Engineer: A phenylalanine lies among polar residues near the target's C-terminus, at the site in question. The target is a CENP-V/GFA domain-containing protein from Pseudomonadota, possibly just one domain of it, and the binder is a 72-residue helical minibinder.

Target: MLTGSCLCTAIQYQIAMSDQIEKMVFCHCQRCRKWSGSAFNSAVQINSEAFTILSGRDKLKKFSVNGVNRFFCSECGSNLYTSRDSMPNIYRLRAGTLNTAIYPQQKIHIYTQSKANWDSVCDGGLQFDENII

Starting binder: GIEERKRAVVAEVAAHNPKFADLFYQFADEVMEAYNAGDEEGLEEAFNYYSQFFDDPDDNELLMDLWWYLQQ

A model of the two together, with the target as the first chain:
């Protein structure tokens, strides 16, 4: 059982899954950088059926573009997760909002061709350039 | 079972993206085959090969989400 919250703790959630994470994804695309305000987005894929908002659901807001739904806290702005209309049973959780420690076995970097020029990938994880021609 | 859930997700992705439906089915077959065989090189090759057919970053992110989902 994993637990997490936004910065102001108004939204609290739990996830019925193991803390032994098979894969963790770091997305370096510009959309992920803008939404995170950071060099990349750190994500764990979760089954939406395992995800439960324990409190503060009325504070959860959504920003939707092109079938991608970005959920955040309306009080503090913390970005919590995304869903896709084409994959509604899957959420991509912002791992930085977890209060529970997790132990990823594999770290995967995607869109490294778009990475912030001031940051370096040093963790030995698998990297995909995502060359779109 | 998990295989049935995987196929249902692939079908939903294809239904939302009819222009690319055949590519998503082909991709899924290759990823699932490679995953079931423990073929890590095959997993990477499948993503690299199929990502070249999607010029919209949103479609490439969907392909990556599916690639990730199928590896369980």

Analyst: All structures and changes in binding here are computed, and none is confirmed by measurement. Replacements are always in the binder, and the residues it touches are the target's.

Engineer: Take N48->R, in helix 3. The starting design has no reliable pose, so N48 has no assignable contacts.

Analyst: The modelled interaction gets stronger, and R48 is carried forward. It rests against the target's F128, that phenylalanine. Arginine's long chain and flat tip probably cover the ring better than asparagine can.

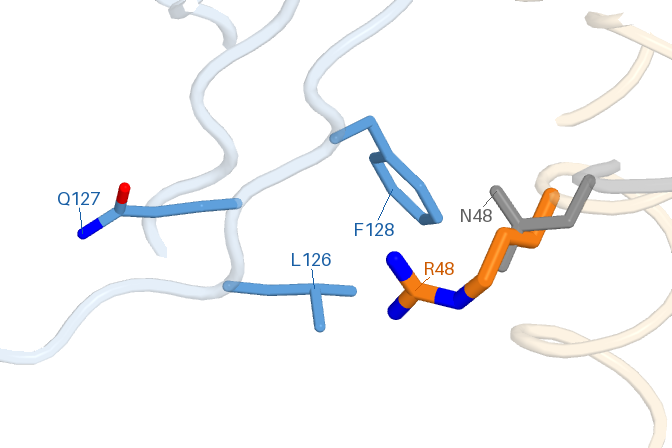
N48->R near the target's L126, Q127 and F128, with the old side chain gray, the new one orange and target residues blue. The close-ups each come from a single predicted structure, whose polar contacts are dashed; only those that persist from model to model count as bonds in the text.

Engineer: What about H16->F? That helix 1 histidine lies against the target's D85 and S86.

Analyst: This is predicted to stabilize the complex, so it stays. F16 touches the same loop residues, perhaps at a lower cost in shedding water. Elsewhere, the binder's Y35, S51 and N60 gain hydrogen bonds to E22, E130 and Y111, respectively.

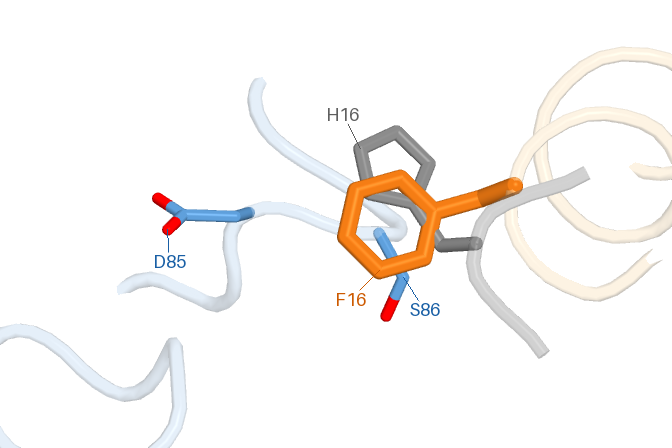
H16->F beside the target's D85 and S86.

Engineer: And N60->K, in helix 4? N60 hydrogen-bonds to Y111 through backbone and side chain, and touches I132.

Analyst: The modelled interaction gets much weaker. K60 only grazes Y111, and the binder's F47 and S51 lose contact with E130. A short amide seems to fit where a long, charged chain cannot.

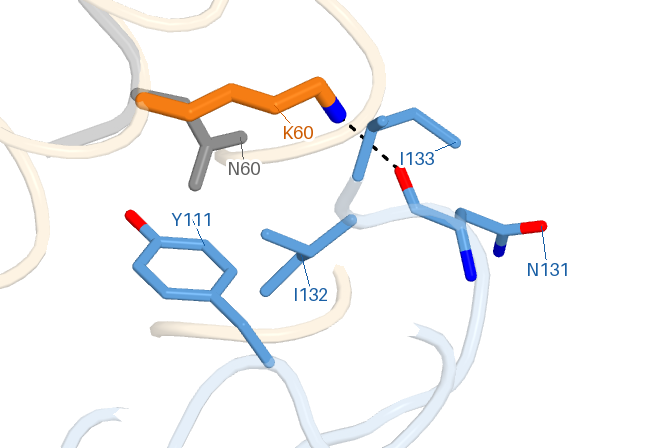
N60->K with the target's Y111, I132 and I133.

Engineer: D65, also in helix 4, forms salt bridges with R84 and R92 and a backbone hydrogen bond with Q45. What does D65->E do?

Analyst: It is predicted to destabilize the complex greatly. Both salt bridges survive, but the binder's two backbone bonds with Q45 go, as does its M64 contact with F128. The extra methylene may push the helix out of position.

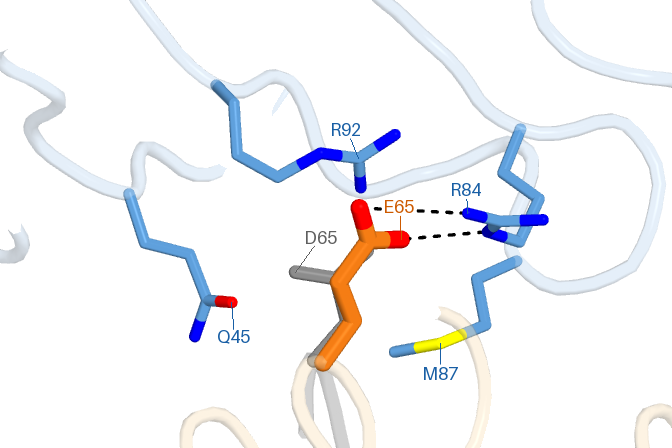
D65->E among the target's Q45, R84 and R92.

Engineer: Consider Y69->D. This helix 4 tyrosine covers M87 and I90 and has a backbone hydrogen bond with Q45.

Analyst: Predicted binding is far weaker, with no dependable pose. A small carboxylate is probably a poor cover for those nonpolar side chains.

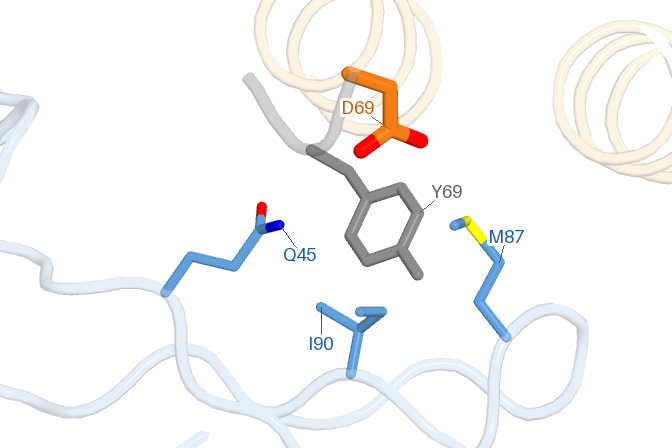
Y69->D near the target's Q45, M87 and I90.

Engineer: How does S51->N fare? S51, in helix 3, sits against E130 and hydrogen-bonds to it.

Analyst: The modelled interaction weakens sharply, and the binder's placement becomes uncertain. Asparagine can also donate hydrogen bonds, so size or geometry is the likelier problem.

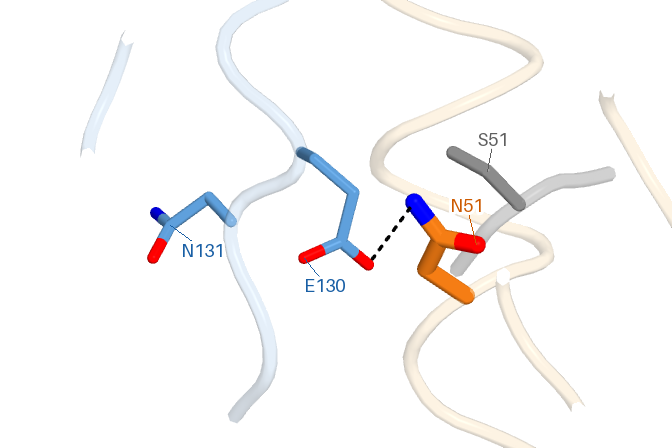
S51->N by the target's E130 and N131.

Engineer: And W68->Y? The helix 4 tryptophan spreads over V25, A43, V44, Q45 and R92.

Analyst: The complex is predicted to be much less stable, with no trustworthy pose. Tyrosine's hydroxyl may sit badly on this partly nonpolar surface.

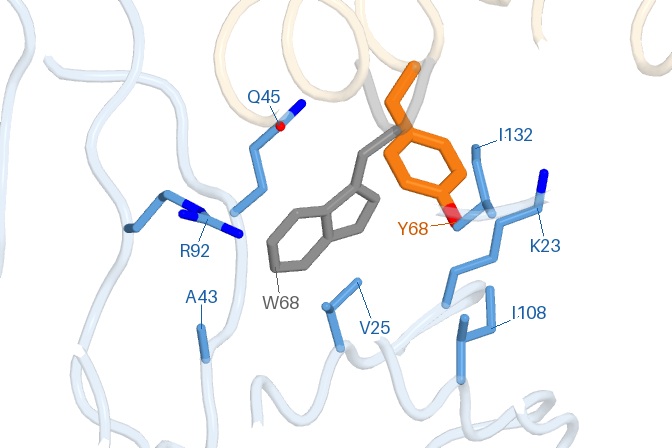
W68->Y with the target's V25, A43, Q45 and R92.

Engineer: Take E12->V/L66->K. E12, in helix 1, touches P88, while L66, in helix 4, just brushes M87.

Analyst: Together they make the modelled interaction far weaker and leave the pose unresolved. Lysine may be unwelcome beside methionine, but neither replacement can be singled out.

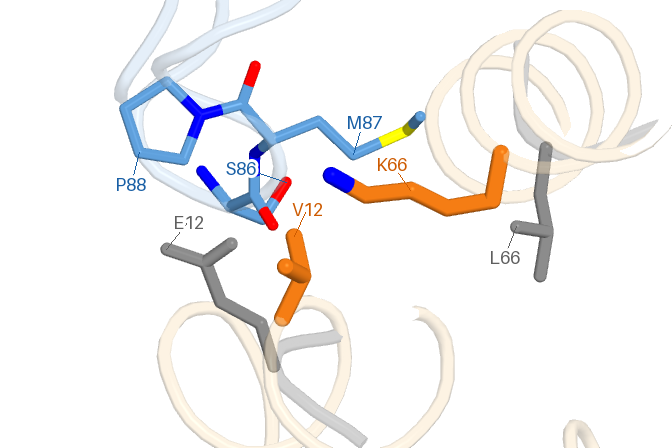
E12->V/L66->K, overlaid on the earlier design's pose, near the target's M87 and P88.

Engineer: E61, in helix 4, makes salt bridges with R31 and R84 and touches Y111 and I132. What happens with E61->Q?

Analyst: A large destabilization is predicted, and no clear pose emerges. Glutamine keeps the shape without the charge, which suggests the two arginines need an acidic partner.

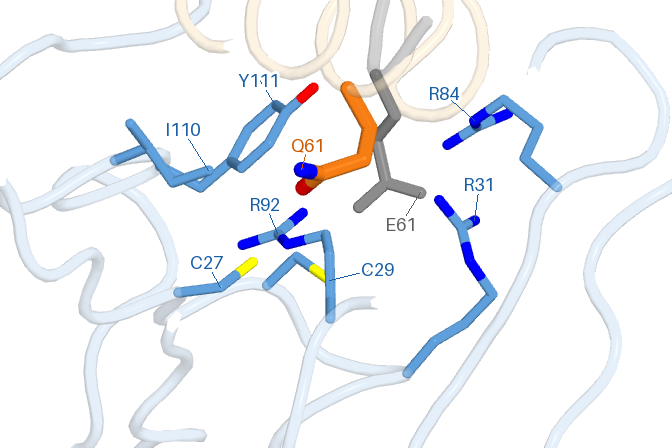
E61->Q among the target's R31, R84 and Y111.

Engineer: What about Y35->R, in helix 2? The tyrosine hydrogen-bonds to E22.

Analyst: The modelled interaction gets much weaker, without a reliable pose. Arginine could in principle pair with glutamate, so the contacts don't explain this.

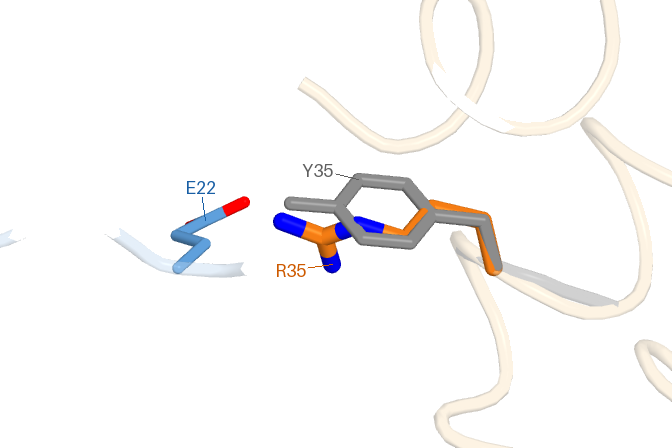
Y35->R, overlaid on the earlier design's pose, with the target's E22.

Engineer: And M64->F? That helix 4 methionine rests on I110 and F128.

Analyst: The modelled interaction strengthens, making this the best design so far. F64 keeps both contacts and reaches V25, so the ring probably fills this hydrophobic patch more fully. The binder's Y35 loses its bond to E22, which appears dispensable.

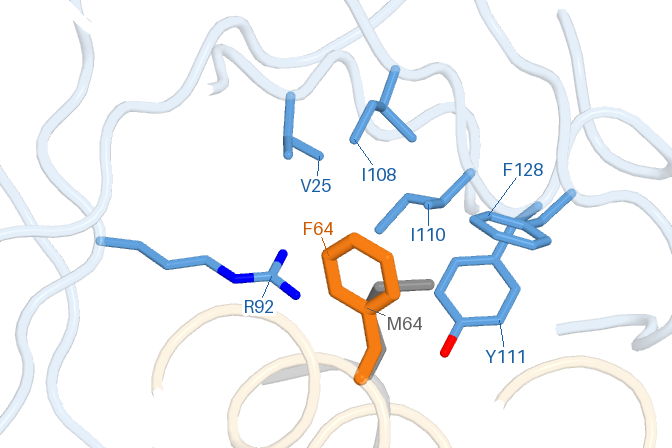
M64->F with the target's V25, I110 and F128.

Engineer: In that design L66 lies against M87. How does L66->D do?

Analyst: It is predicted to destabilize the complex severely, leaving no convincing pose. As with the earlier lysine, a charge may be ill suited to lying against methionine.

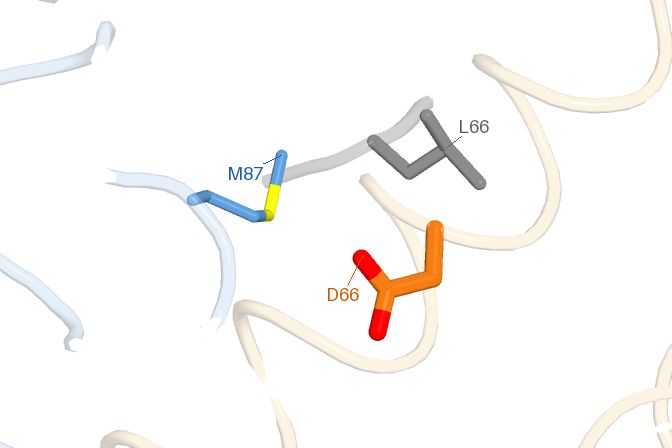
L66->D next to the target's M87.

Engineer: Take E12->Y/W68->L. E12 now has no consistent target contact, while W68 touches K23, V25, A43, V44, Q45 and R92.

Analyst: The pair is predicted to stabilize the complex, and both are carried forward. Y12 lies on S86 and P88, while L68 retains only K23 and Q45. Tyrosine against proline may add useful packing, and leucine avoids a hydroxyl at 68, but the credit cannot be divided.

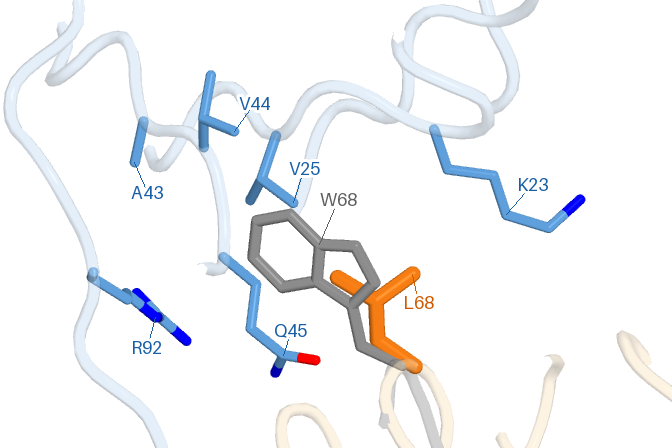
W68->L, one of the two replacements, near the target's K23, V25 and Q45.

Engineer: And D65->S? D65 still pairs with R84 and R92, has its backbone bond with Q45, and now touches I90.

Analyst: The modelled interaction becomes far weaker. S65 keeps the Q45 bond and hydrogen-bonds to R92, but the salt bridges vanish, along with the binder's S51 and N60 hydrogen bonds. Taken with glutamate, this suggests the position needs both charge and a short reach.

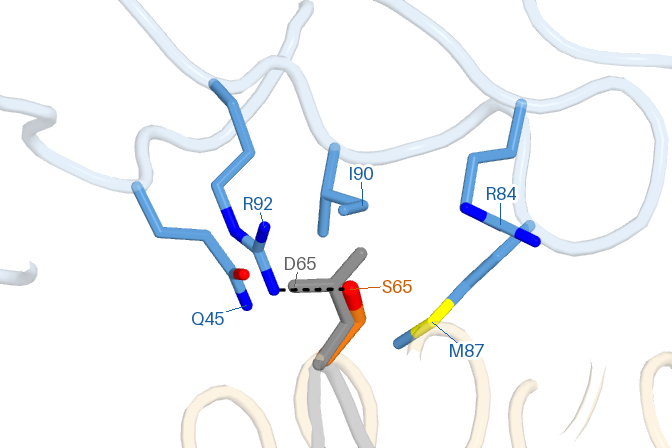
D65->S with the target's Q45, R84 and R92.

Engineer: What does P57->N do? This proline, early in helix 4, contacts I132.

Analyst: Predicted stability drops steeply, and the pose is uncertain. Proline may both supply a nonpolar contact and brace the start of the helix.

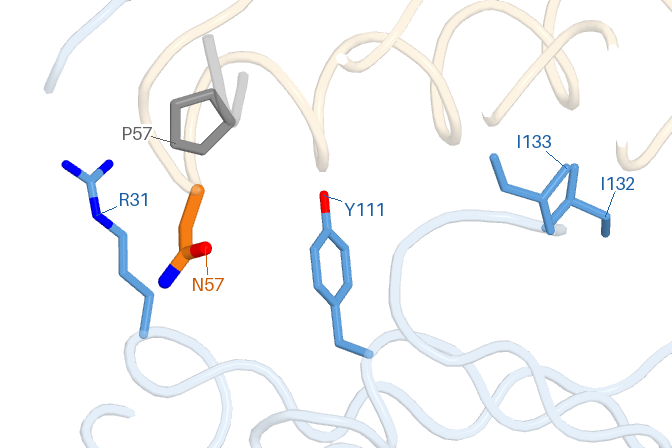
P57->N near the target's Y111, I132 and I133.

Engineer: Consider F64->Q. The ring currently meets V25, I108, I110 and F128.

Analyst: The modelled interaction gets much weaker, with no settled pose. A polar amide probably suits these hydrophobic residues less than either methionine or phenylalanine.

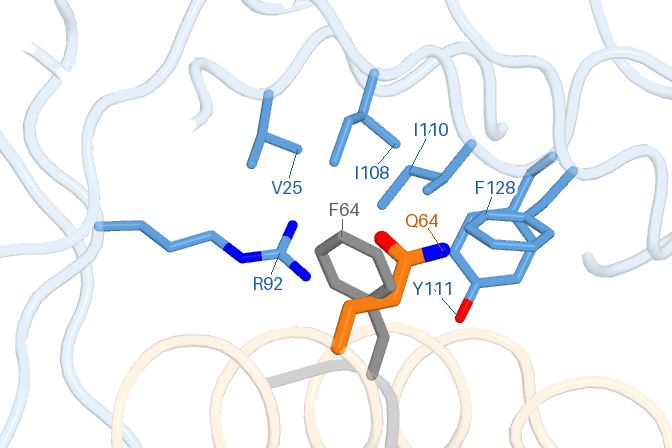
F64->Q, overlaid on the earlier design's pose, with the target's V25, I108, I110 and F128.

Engineer: How about V13->Y/F47->K? V13, in helix 1, touches M87, and F47, in helix 3, lies on F128 and E130.

Analyst: This design is predicted to destabilize the complex greatly and cannot be placed reliably. Crowding at M87 or lost aromatic packing at F128 could be responsible, or both.

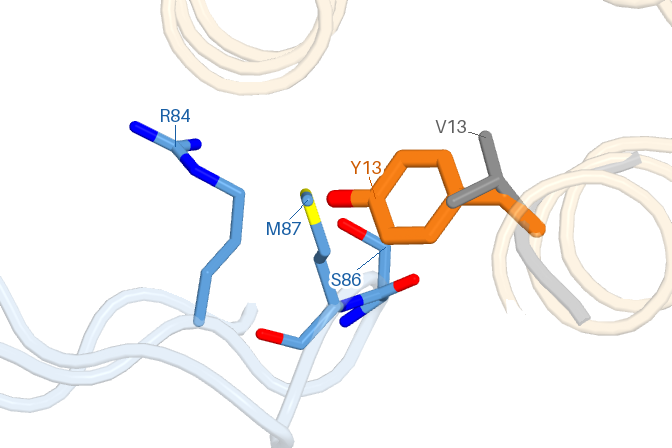
V13->Y, one of the two replacements, overlaid on the earlier design's pose near the target's S86 and M87.

Engineer: And F47->L alone, starting from those same F128 and E130 contacts?

Analyst: Here the modelled interaction is far weaker. L47 keeps F128 but trades E130 for I132 and I133. The binder's E44 also loses L126, R48 its hydrogen bond to the Q127 backbone, and N60 its backbone bond with Y111. The ring may hold the target's C-terminal stretch in an arrangement that leucine cannot.

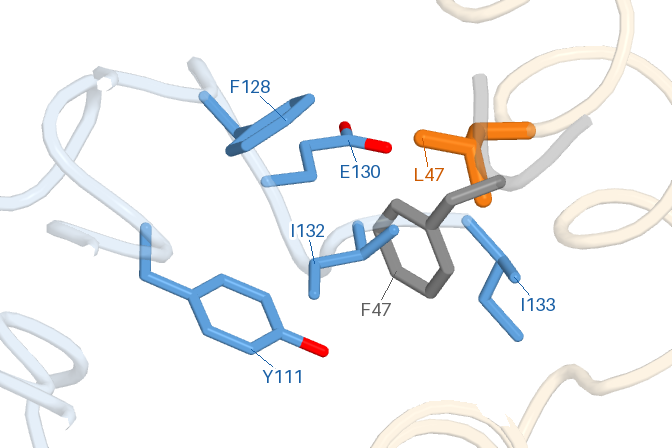
F47->L among the target's F128, E130, I132 and I133.

Engineer: Which design is best overall?

Analyst: The one carrying E12->Y/H16->F/N48->R/M64->F/W68->L. Its modelled interaction is far stronger than the starting design's, and its interface is predicted with confidence.

Final binder: GIEERKRAVVAYVAAFNPKFADLFYQFADEVMEAYNAGDEEGLEEAFRYYSQFFDDPDDNELLFDLWLYLQQ

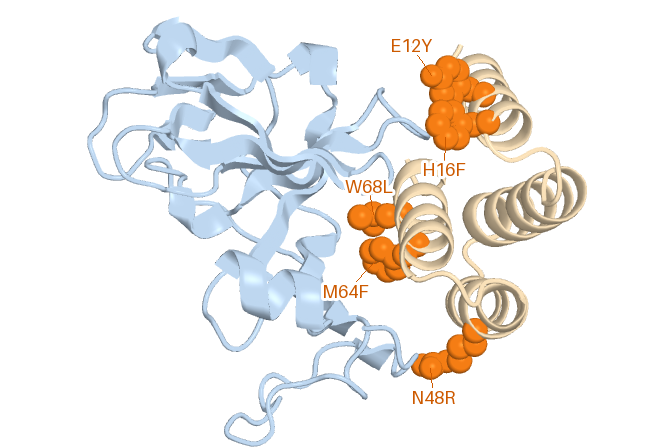
The whole final complex, with the target pale blue, the binder pale orange and side chains that differ from the start as orange spheres.

Engineer: So what does this target want from a binder?

Analyst: The predictions favor an interface centered on helix 4. Its acids E61 and D65, joined by D58, meet the target's R31, R84 and R92, and its aromatic F64 covers V25, I108, I110 and F128. They also favor compact N60 and P57 at the target's Y111 and I132, and nonpolar surface from L66 and Y69 at M87.

On helix 3, they favor aromatic F47 and long R48 against the target's F128, with small S51 hydrogen-bonding to E130. On helix 1, they favor rings along the target's D85 to P88 loop, though Y12 is supported only together with L68.

They argue against neutralizing 61 or 65, lengthening 51, 60 or 65, putting polar side chains at 57 or 64 or acids at 66 or 69, and using leucine at 47, tyrosine at 68 or arginine at 35.